Researcher: The target is the bacterial small ribosomal subunit protein bS6: MSTRRLYETTYIINAALEDAEIEESIARISEYIVQHGGTIQELNRWGRRRMAYPIKKKYNGYYVHCIFEAPPSSIPVIDRYLILDDSVLRHLTLQLSERLIEYRTQRMAAPTEQPAEVSAEKAPAEQATQE

The starting nanobody is: QVKLEESGGGSVQTGGSLRLTCAASGRFSYIISMGWFRQAPGKEREFVSGIDYISGETGYADSVKGRFTISRDNAKNTVDLQMNSLKPEDTAIYYCAAQPVVYRSGRYGLDEYWGQGTQVTVSS

Here is the predicted structure of the unmutated complex.
Amino acid sequence: MSTRRLYETTYIINAALEDAEIEESIARISEYIVQHGGTIQELNRWGRRRMAYPIKKKYNGYYVHCIFEAPPSSIPVIDRYLILDDSVLRHLTLQLSERLIEYRTQRMAAPTEQPAEVSAEKAPAEQATQE
Amino acid sequence: QVKLEESGGGSVQTGGSLRLTCAASGRFSYIISMGWFRQAPGKEREFVSGIDYISGETGYADSVKGRFTISRDNAKNTVDLQMNSLKPEDTAIYYCAAQPVVYRSGRYGLDEYWGQGTQVTVSS
């Protein structure tokens, strides 16, 4: 059997869809990942956000982030599905490198440096050296 | 956690050029967008240019189209803003902004960070 590796995919759903439709898209994509050899470890709904920059008016997407374990052979199939899914505006799938896995492990072991408070995720005057 | 540092600001005459660079460092998995905003004295901060790393698309404010060009270097986590044909109206503090993916409290999140700003002054 192929070695299984950790992958992450970030996909952006059309924010003009109703919340119920967005949830249906997430469920459909998650099921497809599982059907094609994936085991989902983390599914984060980052929500409606402005995309990288305003285009003319408002251009928002609904951002979803999924961490899953799968054989490498599953990735082209899952990526093709995301390309073809009409609800998905864009996606990016990356394999987690050993360096990124180590980064993840270190953050799990450390006390939160939740800048929240301290310096908090308040953007200080938008100048910030936000920590 | 994440730090953005701008460089390349300064003073030039009308019609001149400057190149700004923003470098991201610190604890993050990767960046999904970076861009530039600016704030002139007494005015609100406004969008200048940005790159969406998921799609590769770039955007520009109407006031800078054709004069400014944004580009990125993924290996270095930097973004550059080449500013040509500068006008006195471009005088402002220029801020870099980024949306890094950060792992904290057992989950991946998407945050927004800002640099401290670099002054650009365009004299008549």

Modeller: Every structure and outcome here reflects a computed picture of the interface, not a laboratory measurement.

Researcher: What do the binder swaps I54->T, T58->S and D111->A do?

Modeller: They are predicted to destabilize the complex greatly, so the start remains the parent sequence. In CDR2, I54 rests against target I12, Y63, R90 and H91, while T58 and D111 contribute little contact. A smaller, polar threonine may suit that partly hydrophobic patch poorly, but this design has no reliable pose to confirm it.

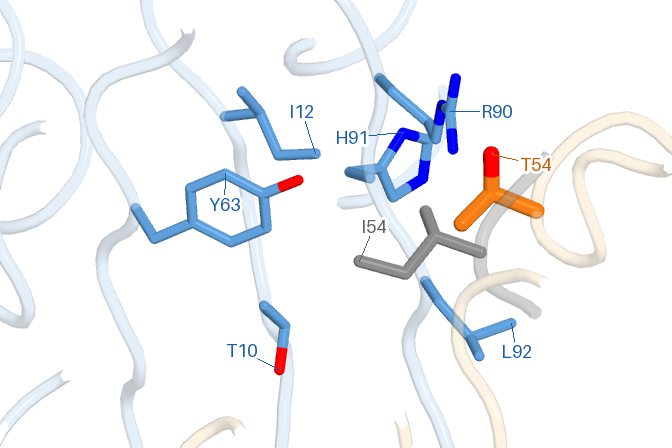
I54->T near target I12, Y63, R90 and H91, with the old side chain gray, the new one orange and target residues blue. Each close-up shows one of several predicted models, with close polar atoms joined by dashes; the text goes by what most predictions agree on, which may be fewer bonds.

Researcher: What about F28->Q, D52->L and E57->W?

Modeller: Strong destabilization is predicted, and the swaps are dropped. F28 only grazes target Y103, but D52 and E57 both lie against target Y53. E57 also hydrogen-bonds to it and forms a salt bridge with target R90. Replacing both acids with hydrophobic groups plausibly disrupts this polar arrangement, although the new placement is uncertain.

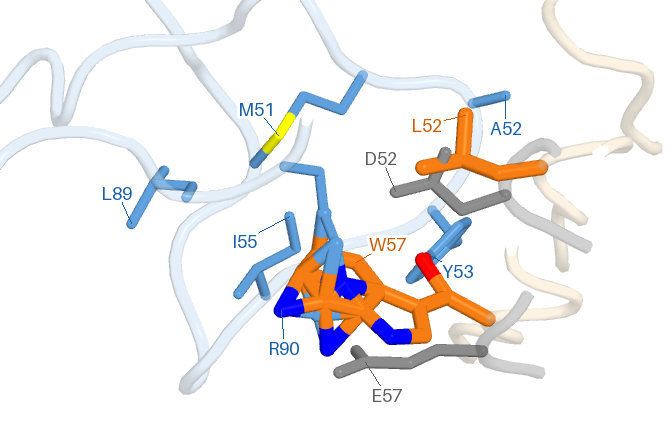
E57->W and D52->L near target Y53, I55 and R90.

Researcher: How does the design with I54->F, Q99->M and Y108->S fare?

Modeller: It is predicted to stabilize the complex and becomes the parent sequence. F54 keeps target I12, R90 and H91 while exchanging Y63 for L92. In CDR3, M99 meets target M51. S108 gives up the tyrosine's packing, but retains backbone hydrogen bonds to target E42 and W46 and bonds to N44 and H65. The binder also shifts, bringing its S33 and F37 against target Y53 and letting its D52 hydrogen-bond to target Y59. No single swap can take the credit here.

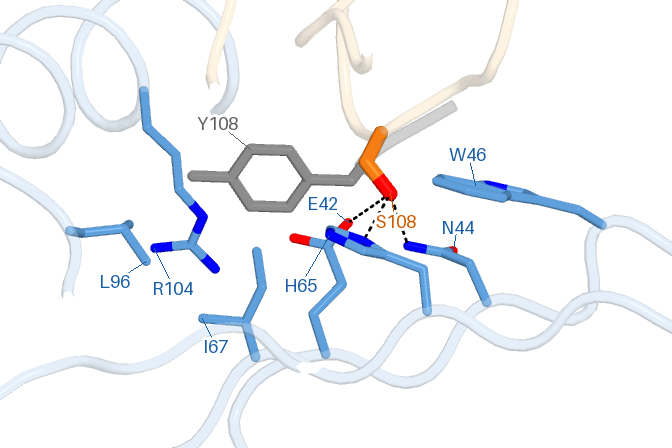
Y108->S among target E42, N44, W46 and H65.

Researcher: And G50->K, Y53->F and Y113->F?

Modeller: These are predicted to destabilize the complex and are not kept. K50 reaches target M51, Y53 and I55, but binder residue 53 leaves target L92, and residue 113 loses a marginal contact. As the binder moves, its D52 and S55 lose their hydrogen bonds to target Y59. The lysine's added packing may come at the cost of CDR2's seating.

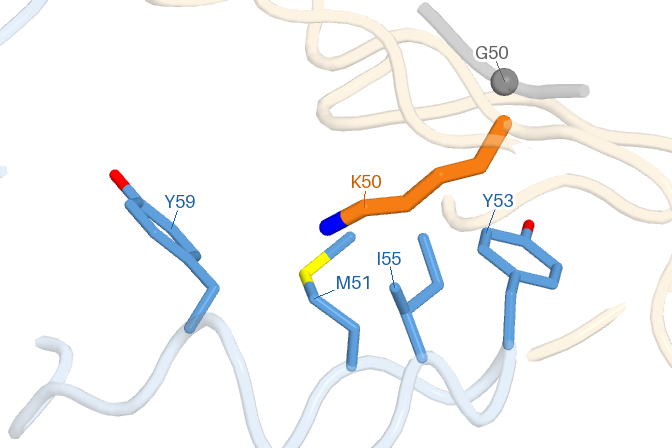
G50->K beside target M51, Y53, I55 and Y59.

Researcher: What happens with Y30->I, Y53->W and A98->N?

Modeller: The prediction is a much less stable complex, so the parent sequence stands. In CDR1, Y30 lies against target E8, L92 and L94 and hydrogen-bonds to T10. Binder Y53 also touches target L92, while A98 hardly reaches the target. With no dependable pose for this design, the contacts cannot say which swap is responsible.

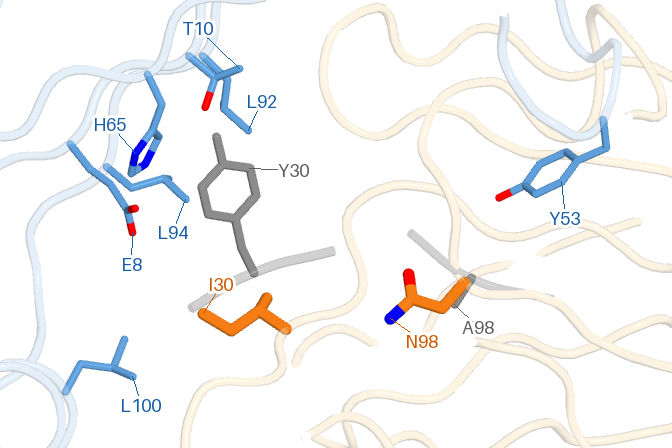
Y30->I and A98->N laid onto the earlier pose, with target E8, T10, Y53 and L92.

Researcher: What do E57->D and G109->V do?

Modeller: The pair is predicted to stabilize the complex, and both carry forward. The shorter D57 keeps the salt bridge to target K56 and the hydrogen bond to target Y59, but loses the bridge to target K58. V109, like the glycine, only brushes target W46. Nearby, S108 exchanges its hydrogen bonds with target N44 and H65 for one with target R104. These changes do not clearly explain the gain.

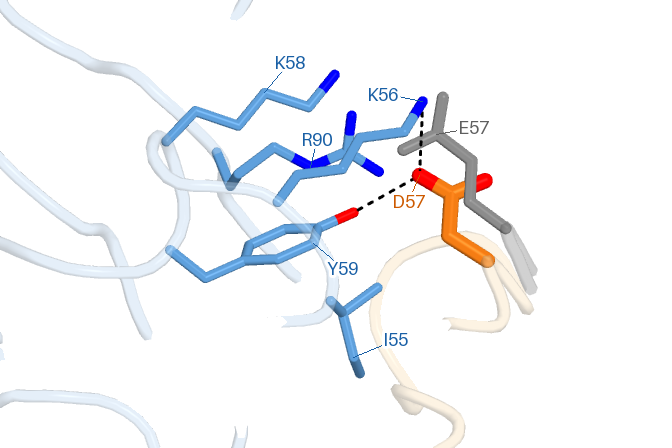
E57->D near target K56, K58 and Y59.

Researcher: How about G35->Y, S55->Y and L110->Y?

Modeller: Those swaps are predicted to destabilize the complex and are set aside. Y35 gains contact with target A52 and the backbone of target R50. Y55 leans on target R90 but lacks serine's hydrogen bonds to it and to target Y59. Y110 keeps target W46 and R49 but loses Y63. The binder shifts, pulling S33 and F37 off target Y53 and F47 off target P54, perhaps because the added rings are too bulky together.

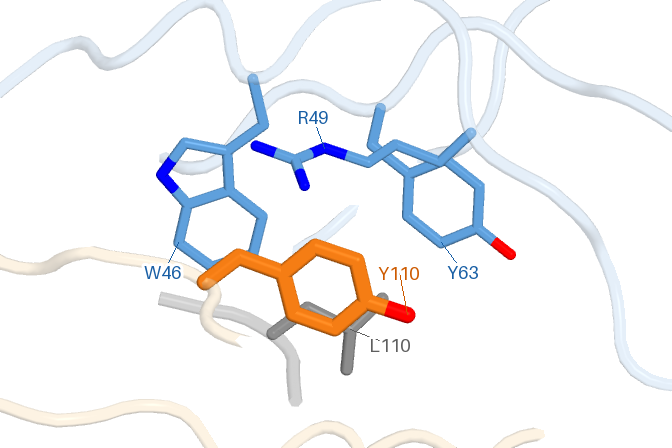
L110->Y beside target W46, R49 and Y63.

Researcher: What follows from S29->L with F54->I?

Modeller: Destabilization is predicted, so neither stays. L29 trades a hydrogen bond to target E8 for contact with target L100. F54 spans target T10, I12, R90, H91 and L92, whereas isoleucine retains only I12 and L92 in a shifted pose. Either the lost bond or the reduced coverage could matter.

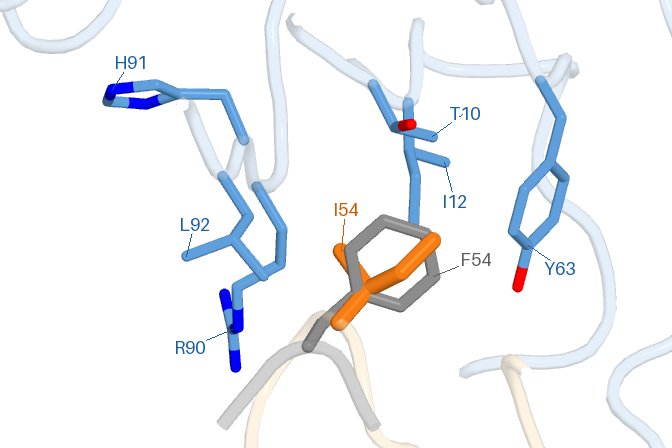
F54->I near target I12, R90, H91 and L92, with the old binder laid onto the new pose.

Researcher: And F54->I with D57->S?

Modeller: This design is also predicted to destabilize the complex, leaving the parent sequence unchanged. I54 holds most of the patch but loses target R90. S57 makes no lasting contact, giving up target K56 and Y59, and binder D52 and S55 lose their bonds to target Y59 as the pose moves. Both returns to isoleucine suggest that a broad aromatic ring fits better, though neither isolates that swap.

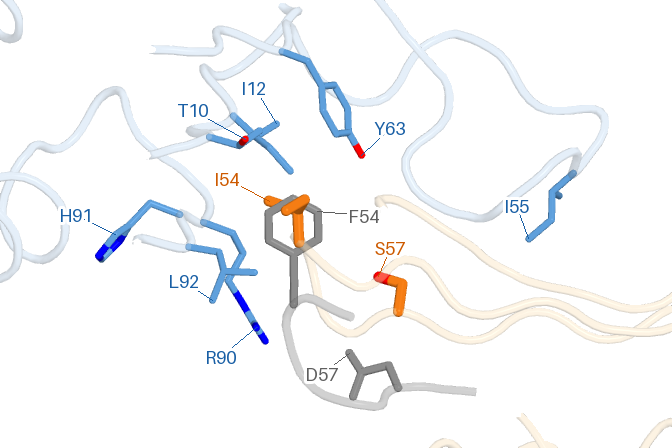
F54->I and D57->S with target I12, I55, R90 and L92.

Researcher: What about S29->R, G50->S and D52->G?

Modeller: A large loss of stability is predicted, and none is retained. The swaps remove the side chains that hydrogen-bond to target E8, from S29, and target Y59, from D52; G50 only skims target I55. Losing those polar anchors is a plausible cause, but the design cannot be placed reliably.

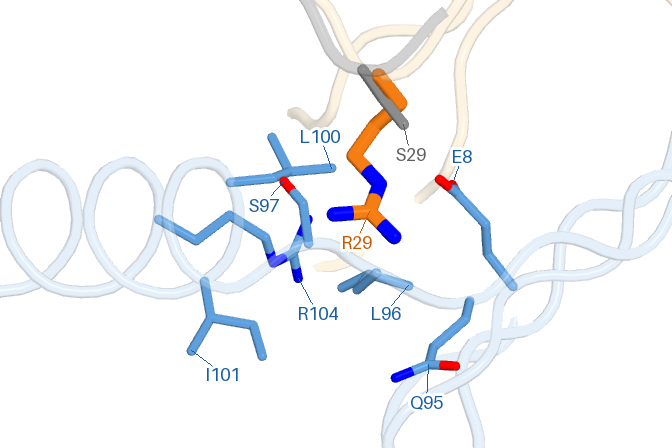
S29->R laid onto the earlier pose, near target E8, L96 and L100.

Researcher: What does V101->T do alone?

Modeller: It is predicted to destabilize the complex, so valine stays. Both side chains sit against target W46, but threonine replaces a methyl with a hydroxyl, which probably suits the indole's nonpolar face less well. Away from this CDR3 site, S29 loses its bond to target E8 and Y30 leaves target L92.

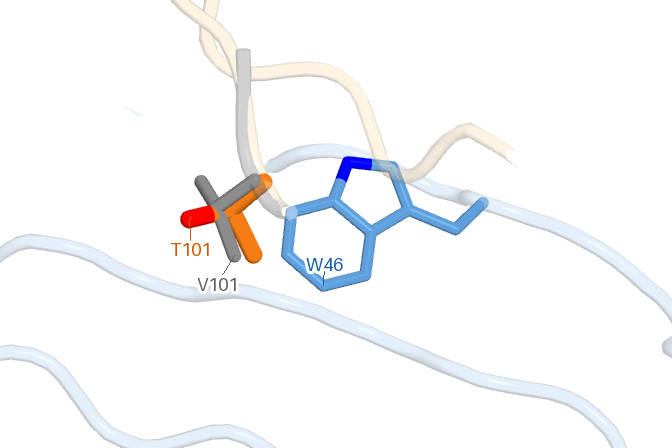
V101->T beside target W46, with the old binder laid onto the new pose.

Researcher: And Y30->G alone?

Modeller: That swap is predicted to stabilize the complex and joins the parent sequence. The ring's contacts with target E8, L92 and L94 disappear, along with its hydrogen bond to T10. Instead, the G30 backbone bonds to target E8, and F54 gains target Y59. Glycine may let CDR1 settle more comfortably, so a side chain with many contacts is not necessarily helping.

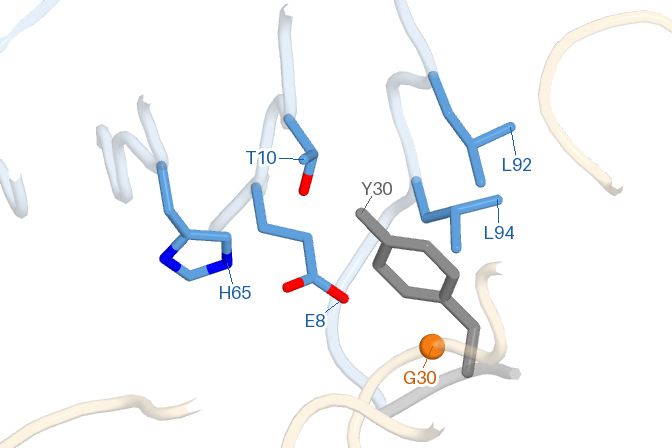
Y30->G near target E8, T10, L92 and L94.

Researcher: How do A97->L, P100->I and Y103->L fare?

Modeller: They are predicted to destabilize the complex severely and are discarded. L97 reaches target R50, while I100, like the proline, has no persistent contact. L103 touches target Y103, R104 and R107, just as the tyrosine does. The binder nevertheless adopts a different pose, suggesting a change in the shape of CDR3.

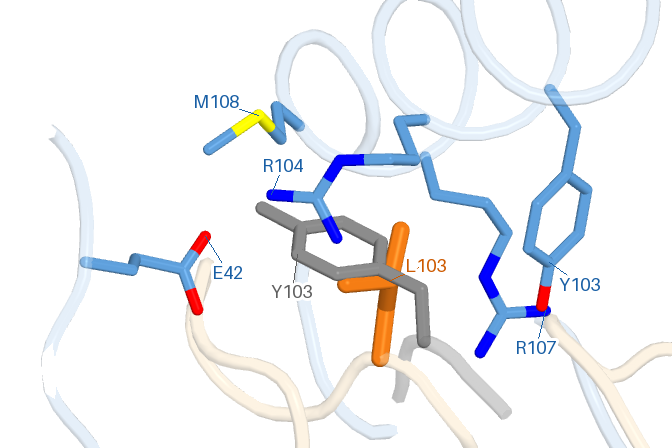
Binder Y103->L beside target Y103, R104 and R107.

Researcher: What if Y103->L comes with Y53->F?

Modeller: Predicted stability is essentially unchanged, and the parent sequence is kept. Either ring at binder position 53 only grazes target L92, and leucine preserves the packing on target Y103, R104 and R107. This helix appears to accept an aliphatic partner as well as an aromatic one, which points to the other swaps in the previous design.

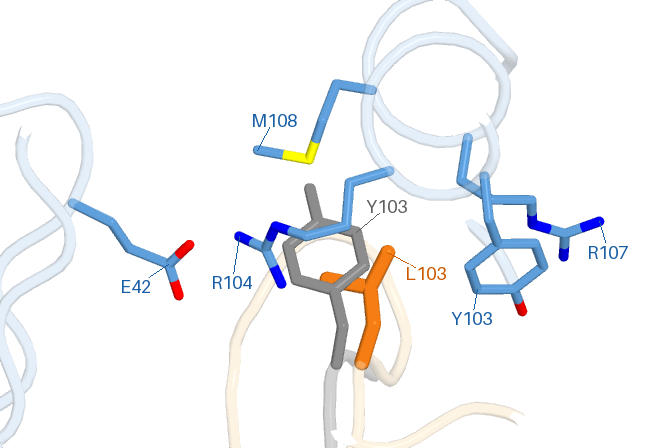
Binder Y103->L with target Y103, R104, R107 and M108.

Researcher: What does A97->L do by itself?

Modeller: It is predicted to destabilize the complex greatly, so alanine remains. A97 scarcely meets target Y53, and leucine has no lasting target contact. Yet the binder shifts: S29 loses target E8, F37 loses target Y53, and D52 exchanges its bond to target Y59 for a salt bridge with target R90. Extra bulk at the base of CDR3 probably disturbs the interface indirectly.

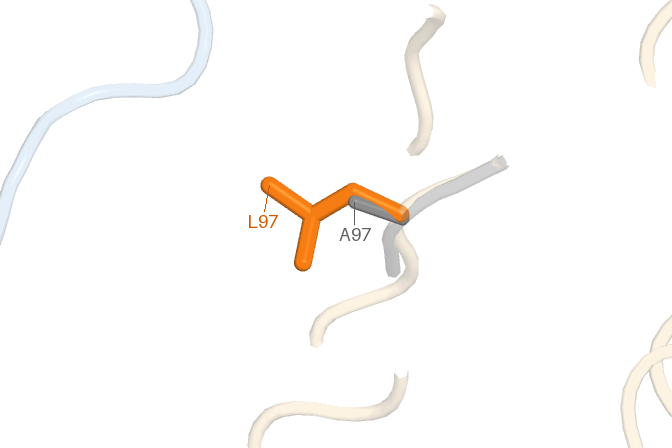
A97->L with the old binder laid onto the new pose and no target residue close enough to draw.

Researcher: What about Y53->F, S108->E and E112->Q?

Modeller: The complex is predicted to be strongly destabilized, and these swaps are left out. E108 forms a salt bridge with target R104, but loses the hydrogen bonds to target E42 and W46 and puts its negative charge beside E42. The pose shifts, and D52 loses its bond to target Y59. Binder positions 53 and 112 make marginal contact at most, so repulsion and lost bonds at 108 are the likeliest explanation.

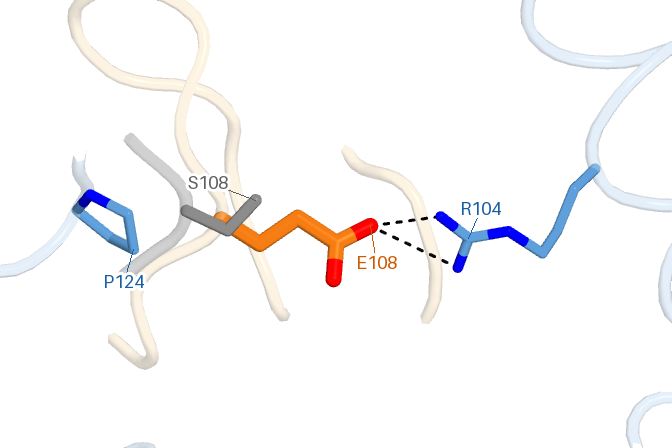
S108->E with target R104 and P124, the old binder laid onto the new pose.

Researcher: Which design is best overall?

Modeller: The one carrying Y30->G, I54->F, E57->D, Q99->M, Y108->S and G109->V. It has a confidently modelled interface and is predicted to form a far more stable complex than the start.

Its sequence is: QVKLEESGGGSVQTGGSLRLTCAASGRFSGIISMGWFRQAPGKEREFVSGIDYFSGDTGYADSVKGRFTISRDNAKNTVDLQMNSLKPEDTAIYYCAAMPVVYRSGRSVLDEYWGQGTQVTVSS

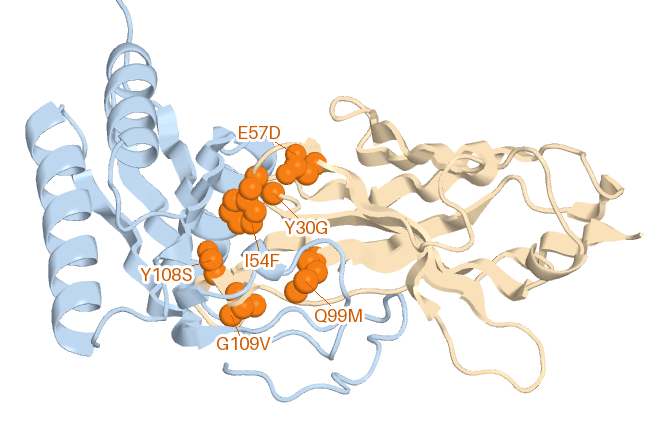
The whole final complex, with the target pale blue, the binder pale orange and side chains that differ from the start as orange spheres.

Researcher: What does this target want from a binder?

Modeller: The predictions favor hydrophobic packing bordered by short polar side chains. In CDR2, that means aromatic F54 over the target patch around I12, R90 and L92, with D52 bonding to target Y59 and D57 pairing with a target lysine, K58 in the final design. Framework F37 and F47 cover target Y53, P54 and I55.

In CDR3, they favor nonpolar V101 and L110 against target W46, tyrosine or leucine at 103 against the target helix, and a small, neutral S108 bonding to target E42, W46 and R104. In CDR1, S29 and the backbone of G30 engage target E8.

Single swaps argue against leucine's bulk at binder position 97, a polar threonine at 101 and tyrosine at 30. Combined swaps suggest, less firmly, avoiding a negative charge beside target E42, removal of the CDR2 acids, and changes that pull CDR2 away from target Y59.